# Substitutions in a minibinder against a bacterial helicase

This site on a bacterial helicase posed a mixed chemical problem. Its loops presented isoleucine and leucine side chains among acids, arginines and backbone polar groups, so a binder had to cover greasy surface without stranding the charges beside it.

Target sequence: MGNNEVYLDLETQDIIGEKELRISVACIFKNGYKVFMENEIESLLDELFSSSLVIGFNLFDFDYKVLGAYTEKDLYKFPTIDMLREIKKVLGFRISLNNLAKANLDKQKLGSGLDAVRFWKEGNIEKLIEYCIRDVEVTKDIYQLGKKQGFLYYIERGSNGEKKKVSVKW

Starting 75-residue minibinder: MEDLFEKLLNPDMTYEEREKELKELMKEFRREGNRPLVRMAEIILKMVEDEDDPDSIRELLERLRAAYRRARRQR

Structure prediction before any mutation:
């Protein structure tokens, strides 16, 4: 059954810092949405370890690095599809999730990581959770679209909105 | 180093120009062995490559410059 796949996204308490970034909230989709605060990351890890596949965007270079401060386990051994890594293999350069959302899901605009940091610093946990769930939803929709049709649109860098195709095999 | 920050904070700079100058700044941070500054710059570089919001990029570049100045004062 496909219900062993998990879609993952993390938000952090700040975007940059001289010290390691701390998690504010993590969200997954695994037979439904689930949310984990920083003190619940052990439970998040249990969900990841019990899954057959972890799916996300920029997992190897961001989420797994951040999670590395919360566990001694080797996160890079999870069966993983990192959509950014797969797209970069084909294009030779990175494309943001926001770019993909604009190109494929039409009229959806994601906030920035600074918005999530602001929500956390203001104590607006409800909006922070909404933001994180929305990012997981977009991640899931992009993955499923690419799996269905074998390609994704993206907006060419420095263009006036020209869409190009990238072949994806996941 | 301050001259690279002045270039990076110029509002007229294109994303491509900013990418180039930020990579040069990162080379210097690596040469000096300042890993926290490298990590911060890498995150900003990814935002530049993604053509993210210019005001957000400028805000983070200012924070990077402040961190550089603190590190320099402790030498």
């Amino acid at each position: 059954m496909g219900n062993n796949e998990v879609y993952l996204d993390l938000e952090t308490q700040d975007i940059i810092g001289e010290k390691e970034l701390r998690i504010s909230v993590a969200c997954i989709f695994k037979n439904g949405y689930k949310v984990f605060m920083e003190n619940e990351i052990e439970s998040l890890l249990d969900e990841l370890f019990s899954s057959s596949l972890v799916i996300g965007f920029n997992l190897f270079d961001f989420d797994y690095k951040v999670l590395g401060a919360y566990t001694e386990k080797d996160l890079y051994k999870f069966p993983t599809i990192d959509m950014l890594r797969e797209i970069k293999k084909v294009l030779g350069f990175r494309i943001s999730l926001n770019n993909l959302a604009k190109a494929n899901l039409d009229k959806q605009k994601l906030g920035s990581g600074l918005d999530a940091v602001r929500f956390w610093k203001e104590g607006n946990i409800e909006k922070l959770i909404e933001y994180c769930i929305r990012d997981v939803e977009v991640t899931k929709d992009i993955y499923q679209l690419g799996k269905k049709q074998g390609f994704l649109y993206y907006i060419e860098r420095g263009s006036n909105g020209e869409k190009k195709k990238v072949s994806v095999k996941w | 180093m301050e001259d690279l920050f002045e270039k990076l904070l110029n509002p007229d700079m294109t994303y491509e120009e900013r990418e180039k100058e930020l990579k040069e700044l990162m080379k210097e941070f690596r040469r000096e062995g300042n890993r926290p500054l490298v990590r911060m710059a890498e995150i900003i570089l990814k935002m530049v490559e993604d053509e993210d919001d210019p005001d957000s990029i400028r805000e983070l570049l200012e924070r990077l410059r402040a961190a550089y100045r603190r590190a320099r004062r402790q030498r």

All structures and effects on binding described here came from computational prediction, and none was measured.

At the start, binder helices 3 and 4 met the target's D14–E18 loop, while the end of helix 3 and the following loop reached target R94 and R157. Each trial was built on, and compared with, the best design so far, called the template.

## Trial 1: P36->T

The P36->T variant was predicted to keep its affinity. In helix 3, threonine rested against target E18 much as proline had. Small contact shifts elsewhere brought no net benefit, and proline stayed.

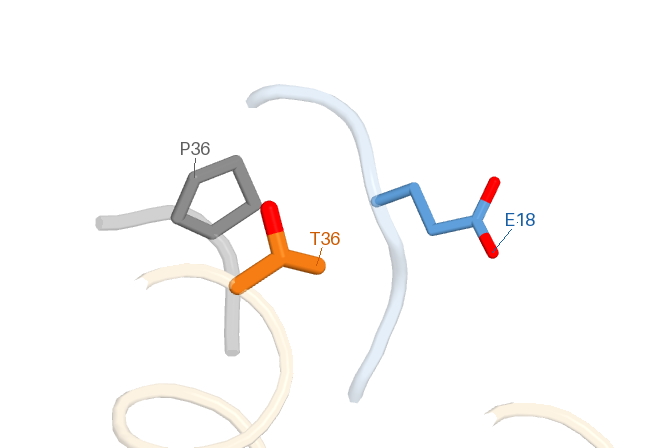
P36->T beside target E18, with the old side chain gray, the new one orange and target residues blue. Dashes in these pictures mark polar contacts in a single prediction; some don't hold up in repeat predictions, and the text doesn't count them.

## Trial 2: D50->S

D50->S was flagged for a predicted loss of affinity. Serine, in helix 3, touched target I95 and S96 but gave up aspartate's salt bridge to target R94. Binder E49 also lost a backbone hydrogen bond to target R157. Either loss could have mattered, and aspartate stayed.

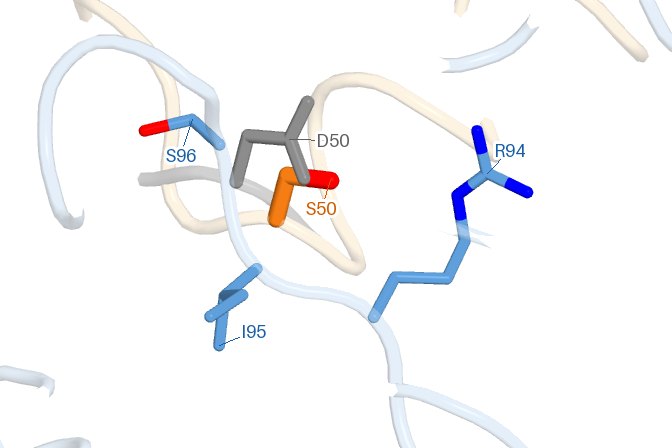
D50->S with target R94, I95 and S96.

## Trial 3: E19->V and P36->Q

My read on E19->V with P36->Q was a predicted gain in affinity, and the pair entered the template. Valine, in helix 2, dropped a salt bridge to target R157, which binder Y15 now leaned against. Glutamine kept the contact with target E18 and hydrogen-bonded to its backbone, although binder R39 and E51 each lost a bond to the target's backbone. Neither substitution was tested alone, so neither could take the credit.

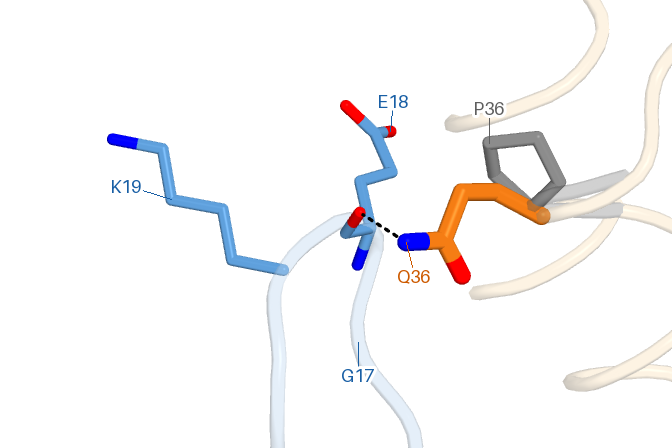
P36->Q with target G17, E18 and K19.

## Trial 4: R70->Y

The binder was changed by R70->Y, and a large predicted impairment of binding followed. Arginine, in helix 4, had formed a salt bridge with target E18, which neutral tyrosine could not replace. That was a plausible cause, but the variant could not be placed reliably on the target. It was discarded.

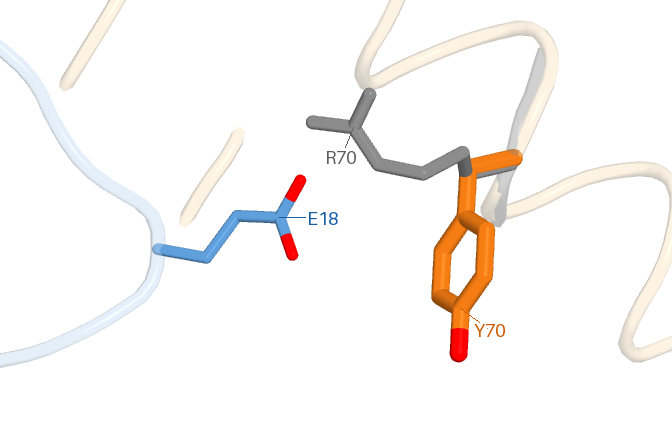
R70->Y laid onto the earlier design's pose, beside target E18.

## Trial 5: Y15->L and D50->E

The variant with Y15->L and D50->E lost much of its predicted affinity and was dropped. Leucine, in helix 2, still touched target R157, while glutamate kept the bridge to target R94 and added contact with target I95. Binder K46 came near the like-charged target K65, but the contacts did not explain so large a loss.

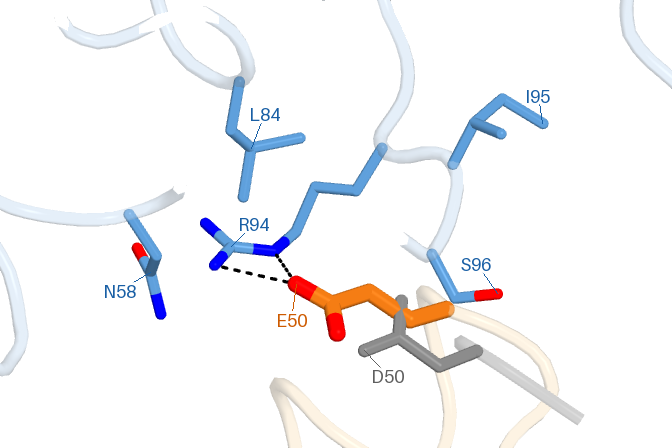
D50->E with target N58, L84, R94, I95 and S96.

## Trial 6: M47->I and E51->N

M47->I with E51->N was flagged for a large predicted affinity loss and was not kept. In helix 3, methionine had only grazed target I15, whereas isoleucine lay against target I15 and L114. In the binder loop, asparagine lost glutamate's packing and salt bridge with target R157. That may have outweighed the added nonpolar contact, though the effects were not separated.

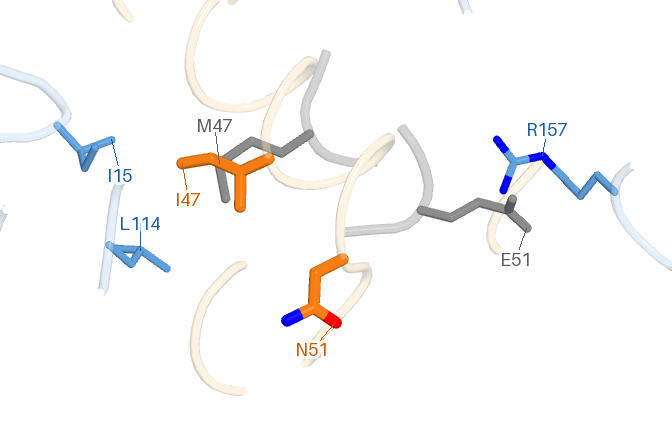
M47->I and E51->N with target I15, L114 and R157.

## Trial 7: D52->R

I read D52->R as a large loss in predicted affinity, so the template stood. This loop aspartate had only brushed target S112, and the variant had no dependable bound arrangement. A longer side chain of opposite charge may have disturbed the loop, but the contacts left the cause open.

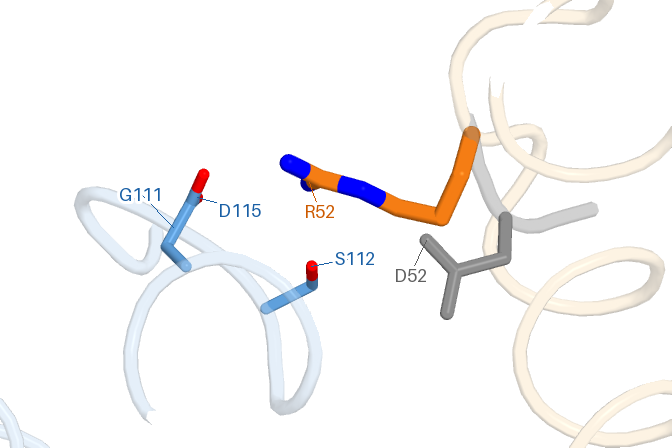
D52->R with target G111, S112 and D115.

## Trial 8: E49->P and E59->K

After E49->P and E59->K, modelled binding was severely impaired, and both were discarded. Binder E49 had contacted target R94 and R157, while E59, in helix 4, had formed a salt bridge with target R118. The variant's placement was uncertain. Proline could have distorted helix 3, lysine could have repelled target R118, or both.

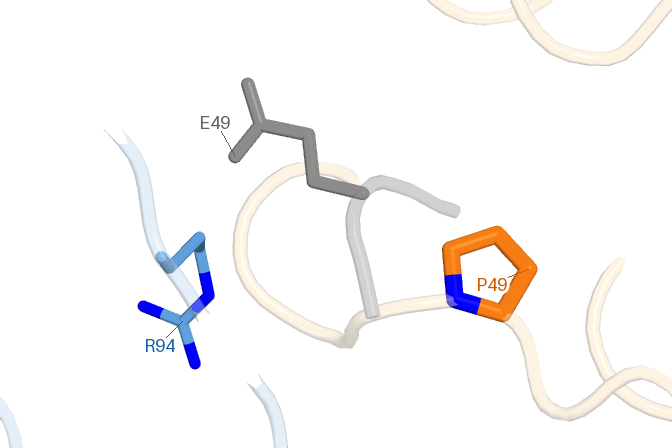
E49->P laid onto the earlier design's pose, beside target R94.

## Trial 9: M40->N

The M40->N variant gained predicted affinity and became the template. Methionine, in helix 3, had rested on target I16 and G17. Asparagine kept the first contact and hydrogen-bonded to the backbone of target G17, as binder Q36 now did too. Glycine leaves its backbone accessible, which probably suited an amide better than a nonpolar side chain.

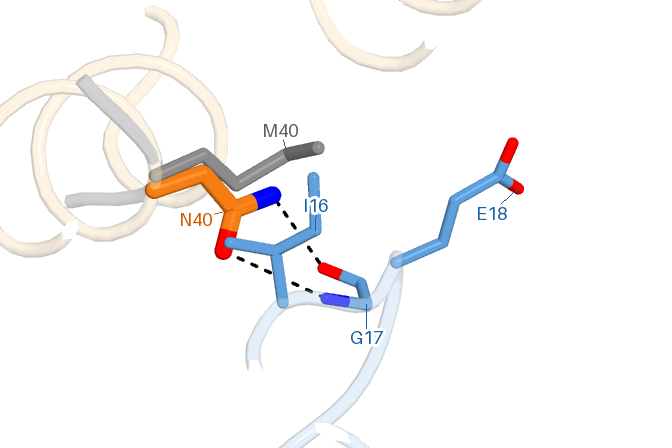
M40->N with target I16, G17 and E18.

## Trial 10: R63->H

R63->H drew a flag for a large predicted affinity loss, and arginine stayed. From helix 4, it had formed a salt bridge with target D14, lain against target I16 and hydrogen-bonded to that residue's backbone. Histidine merely skimmed target I16. Shorter and mostly neutral, it apparently lacked the necessary reach and charge.

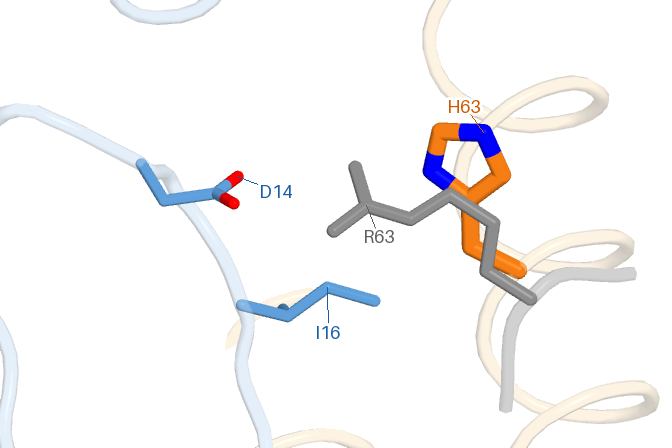
R63->H with target D14 and I16.

## Trial 11: Y15->D and M47->W

My read on Y15->D with M47->W was a steep fall in predicted affinity, and neither was kept. Aspartate lost tyrosine's contact with target R157. Tryptophan spread across target I15, S112, G113 and L114, while binder S56 lost touch with the last of these. The lost tyrosine or crowding by tryptophan could have been responsible.

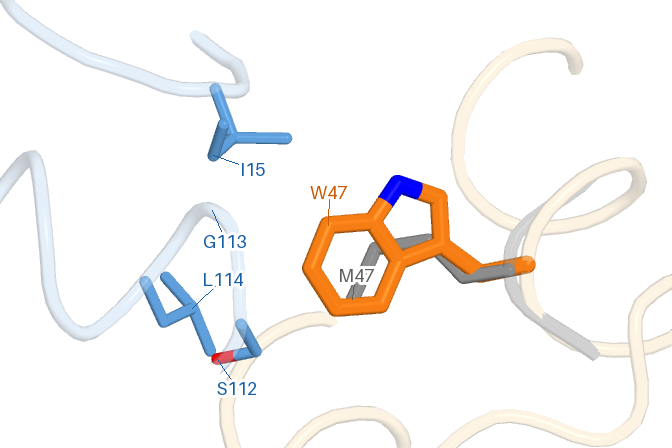
M47->W with target I15, S112, G113 and L114.

## Trial 12: E51->W

Changing the binder by E51->W greatly impaired predicted binding, so glutamate stayed. Tryptophan lay against target R157 as glutamate had, but binder Y15 lost its contact there. Removing a negative charge beside the arginine was one plausible cost.

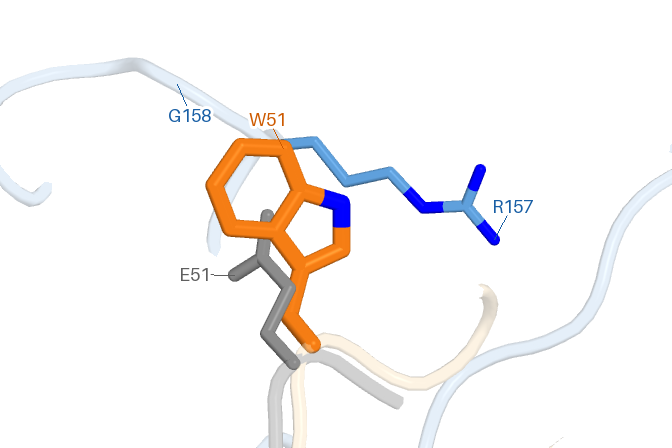
E51->W with target R157 and G158.

## Trial 13: E51->M

The E51->M variant also lost much of its predicted affinity and was set aside. Methionine still touched target R157, and this time binder Y15 kept its contact. That pointed toward the missing charge as the shared problem.

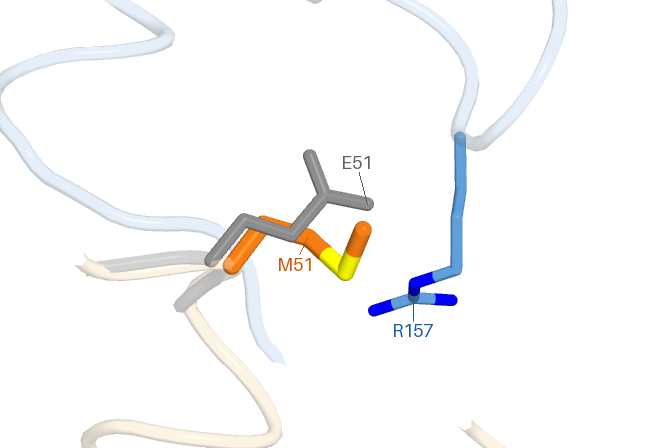
E51->M beside target R157.

## Trial 14: E51->R

E51->R was flagged for a predicted affinity loss and was not adopted. Arginine put a positive charge against target R157, and binder Y15 again lost contact. Every replacement fitted a preference for an acid here, although charge alone could not explain why reversing it cost less than removing it.

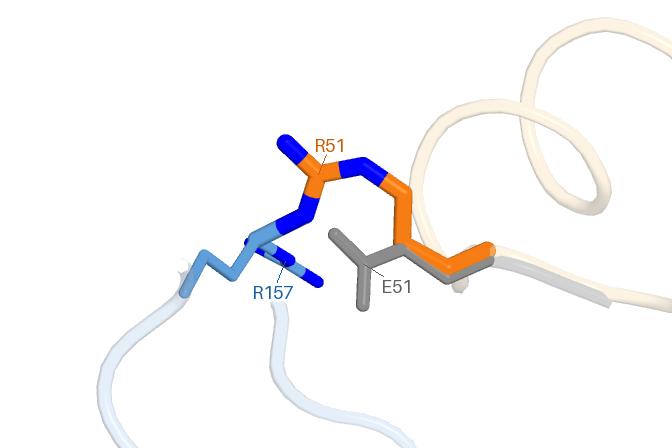
E51->R beside target R157.

## Trial 15: K46->M

I read K46->M as a predicted gain in affinity, and it joined the template. Lysine, in helix 3, had lain against target R94 despite their like charges. Methionine kept that contact and added target D61, probably relieving repulsion while preserving packing. Binder Q36 and R39 also gained hydrogen bonds to the backbones of target K19 and D61, respectively.

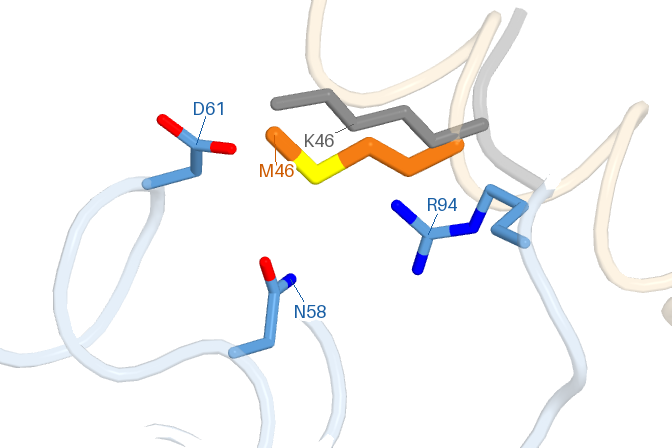
K46->M with target N58, D61 and R94.

## Trial 16: D50->S

The new template was changed by D50->S, with no net effect on predicted binding, and aspartate stayed. Serine touched target S96 and again gave up the bridge to target R94, but this time binder E49 formed one. That compensation, or the absence of lysine at binder position 46, may explain the difference from trial 2. A substitution's cost can depend on its neighbours.

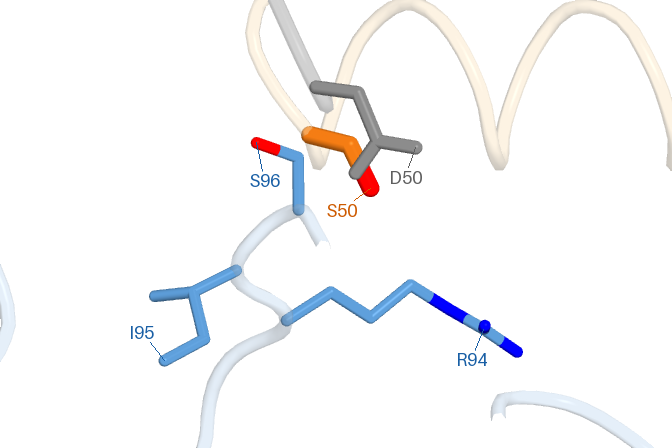
D50->S with target R94, I95 and S96.

## Trial 17: D50->S and S56->D

The variant with D50->S and S56->D kept its predicted affinity, leaving the template unchanged. Binder S50 behaved as in trial 16. In helix 4, D56 retained serine's contact with target L114 and added a hydrogen bond to target S112 and a salt bridge to target R118. These brought no evident benefit, perhaps because stripping water from the charges offset them.

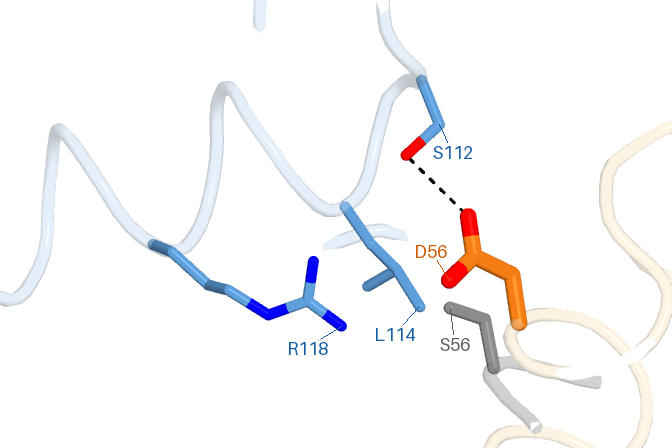
S56->D with target S112, L114 and R118.

## The resulting design

The best design came from trial 15 and carried E19->V, P36->Q, M40->N and K46->M. It was predicted to bind far better than the start, with a confidently modelled interface.

Final sequence: MEDLFEKLLNPDMTYEERVKELKELMKEFRREGNRQLVRNAEIILMMVEDEDDPDSIRELLERLRAAYRRARRQR

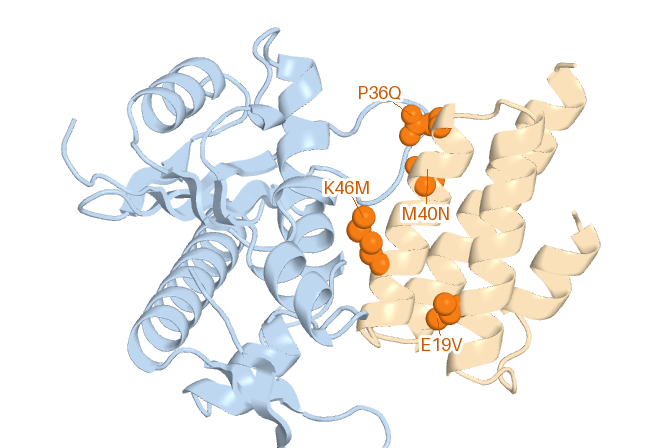
The final complex, with the target pale blue, the binder pale orange and side chains that differ from the start as orange spheres.

## What this target wants from a binder

Along the target's D14–K19 loop, the predictions favored a backbone-bonding amide at binder position 40, and possibly at 36, where glutamine was tested only alongside E19->V. Nonpolar binder I43 and L60 covered the target's isoleucines, though neither was varied. Arginines were favored at binder positions 63 and 70, pairing with target D14 and E18.

Near target R94 and R157, the predictions favored neutral methionine at binder position 46 and glutamate at 51. Aspartate suited position 50, although serine was tolerated in the final background.

The predictions argued against replacing binder R63, R70 or E51, and against positive charge at binder positions 46, 51 or 52. Substitutions at binder Y15, M47, E49 and E59, as well as D50->E, fared poorly but were tested only in pairs, so their individual costs remained uncertain.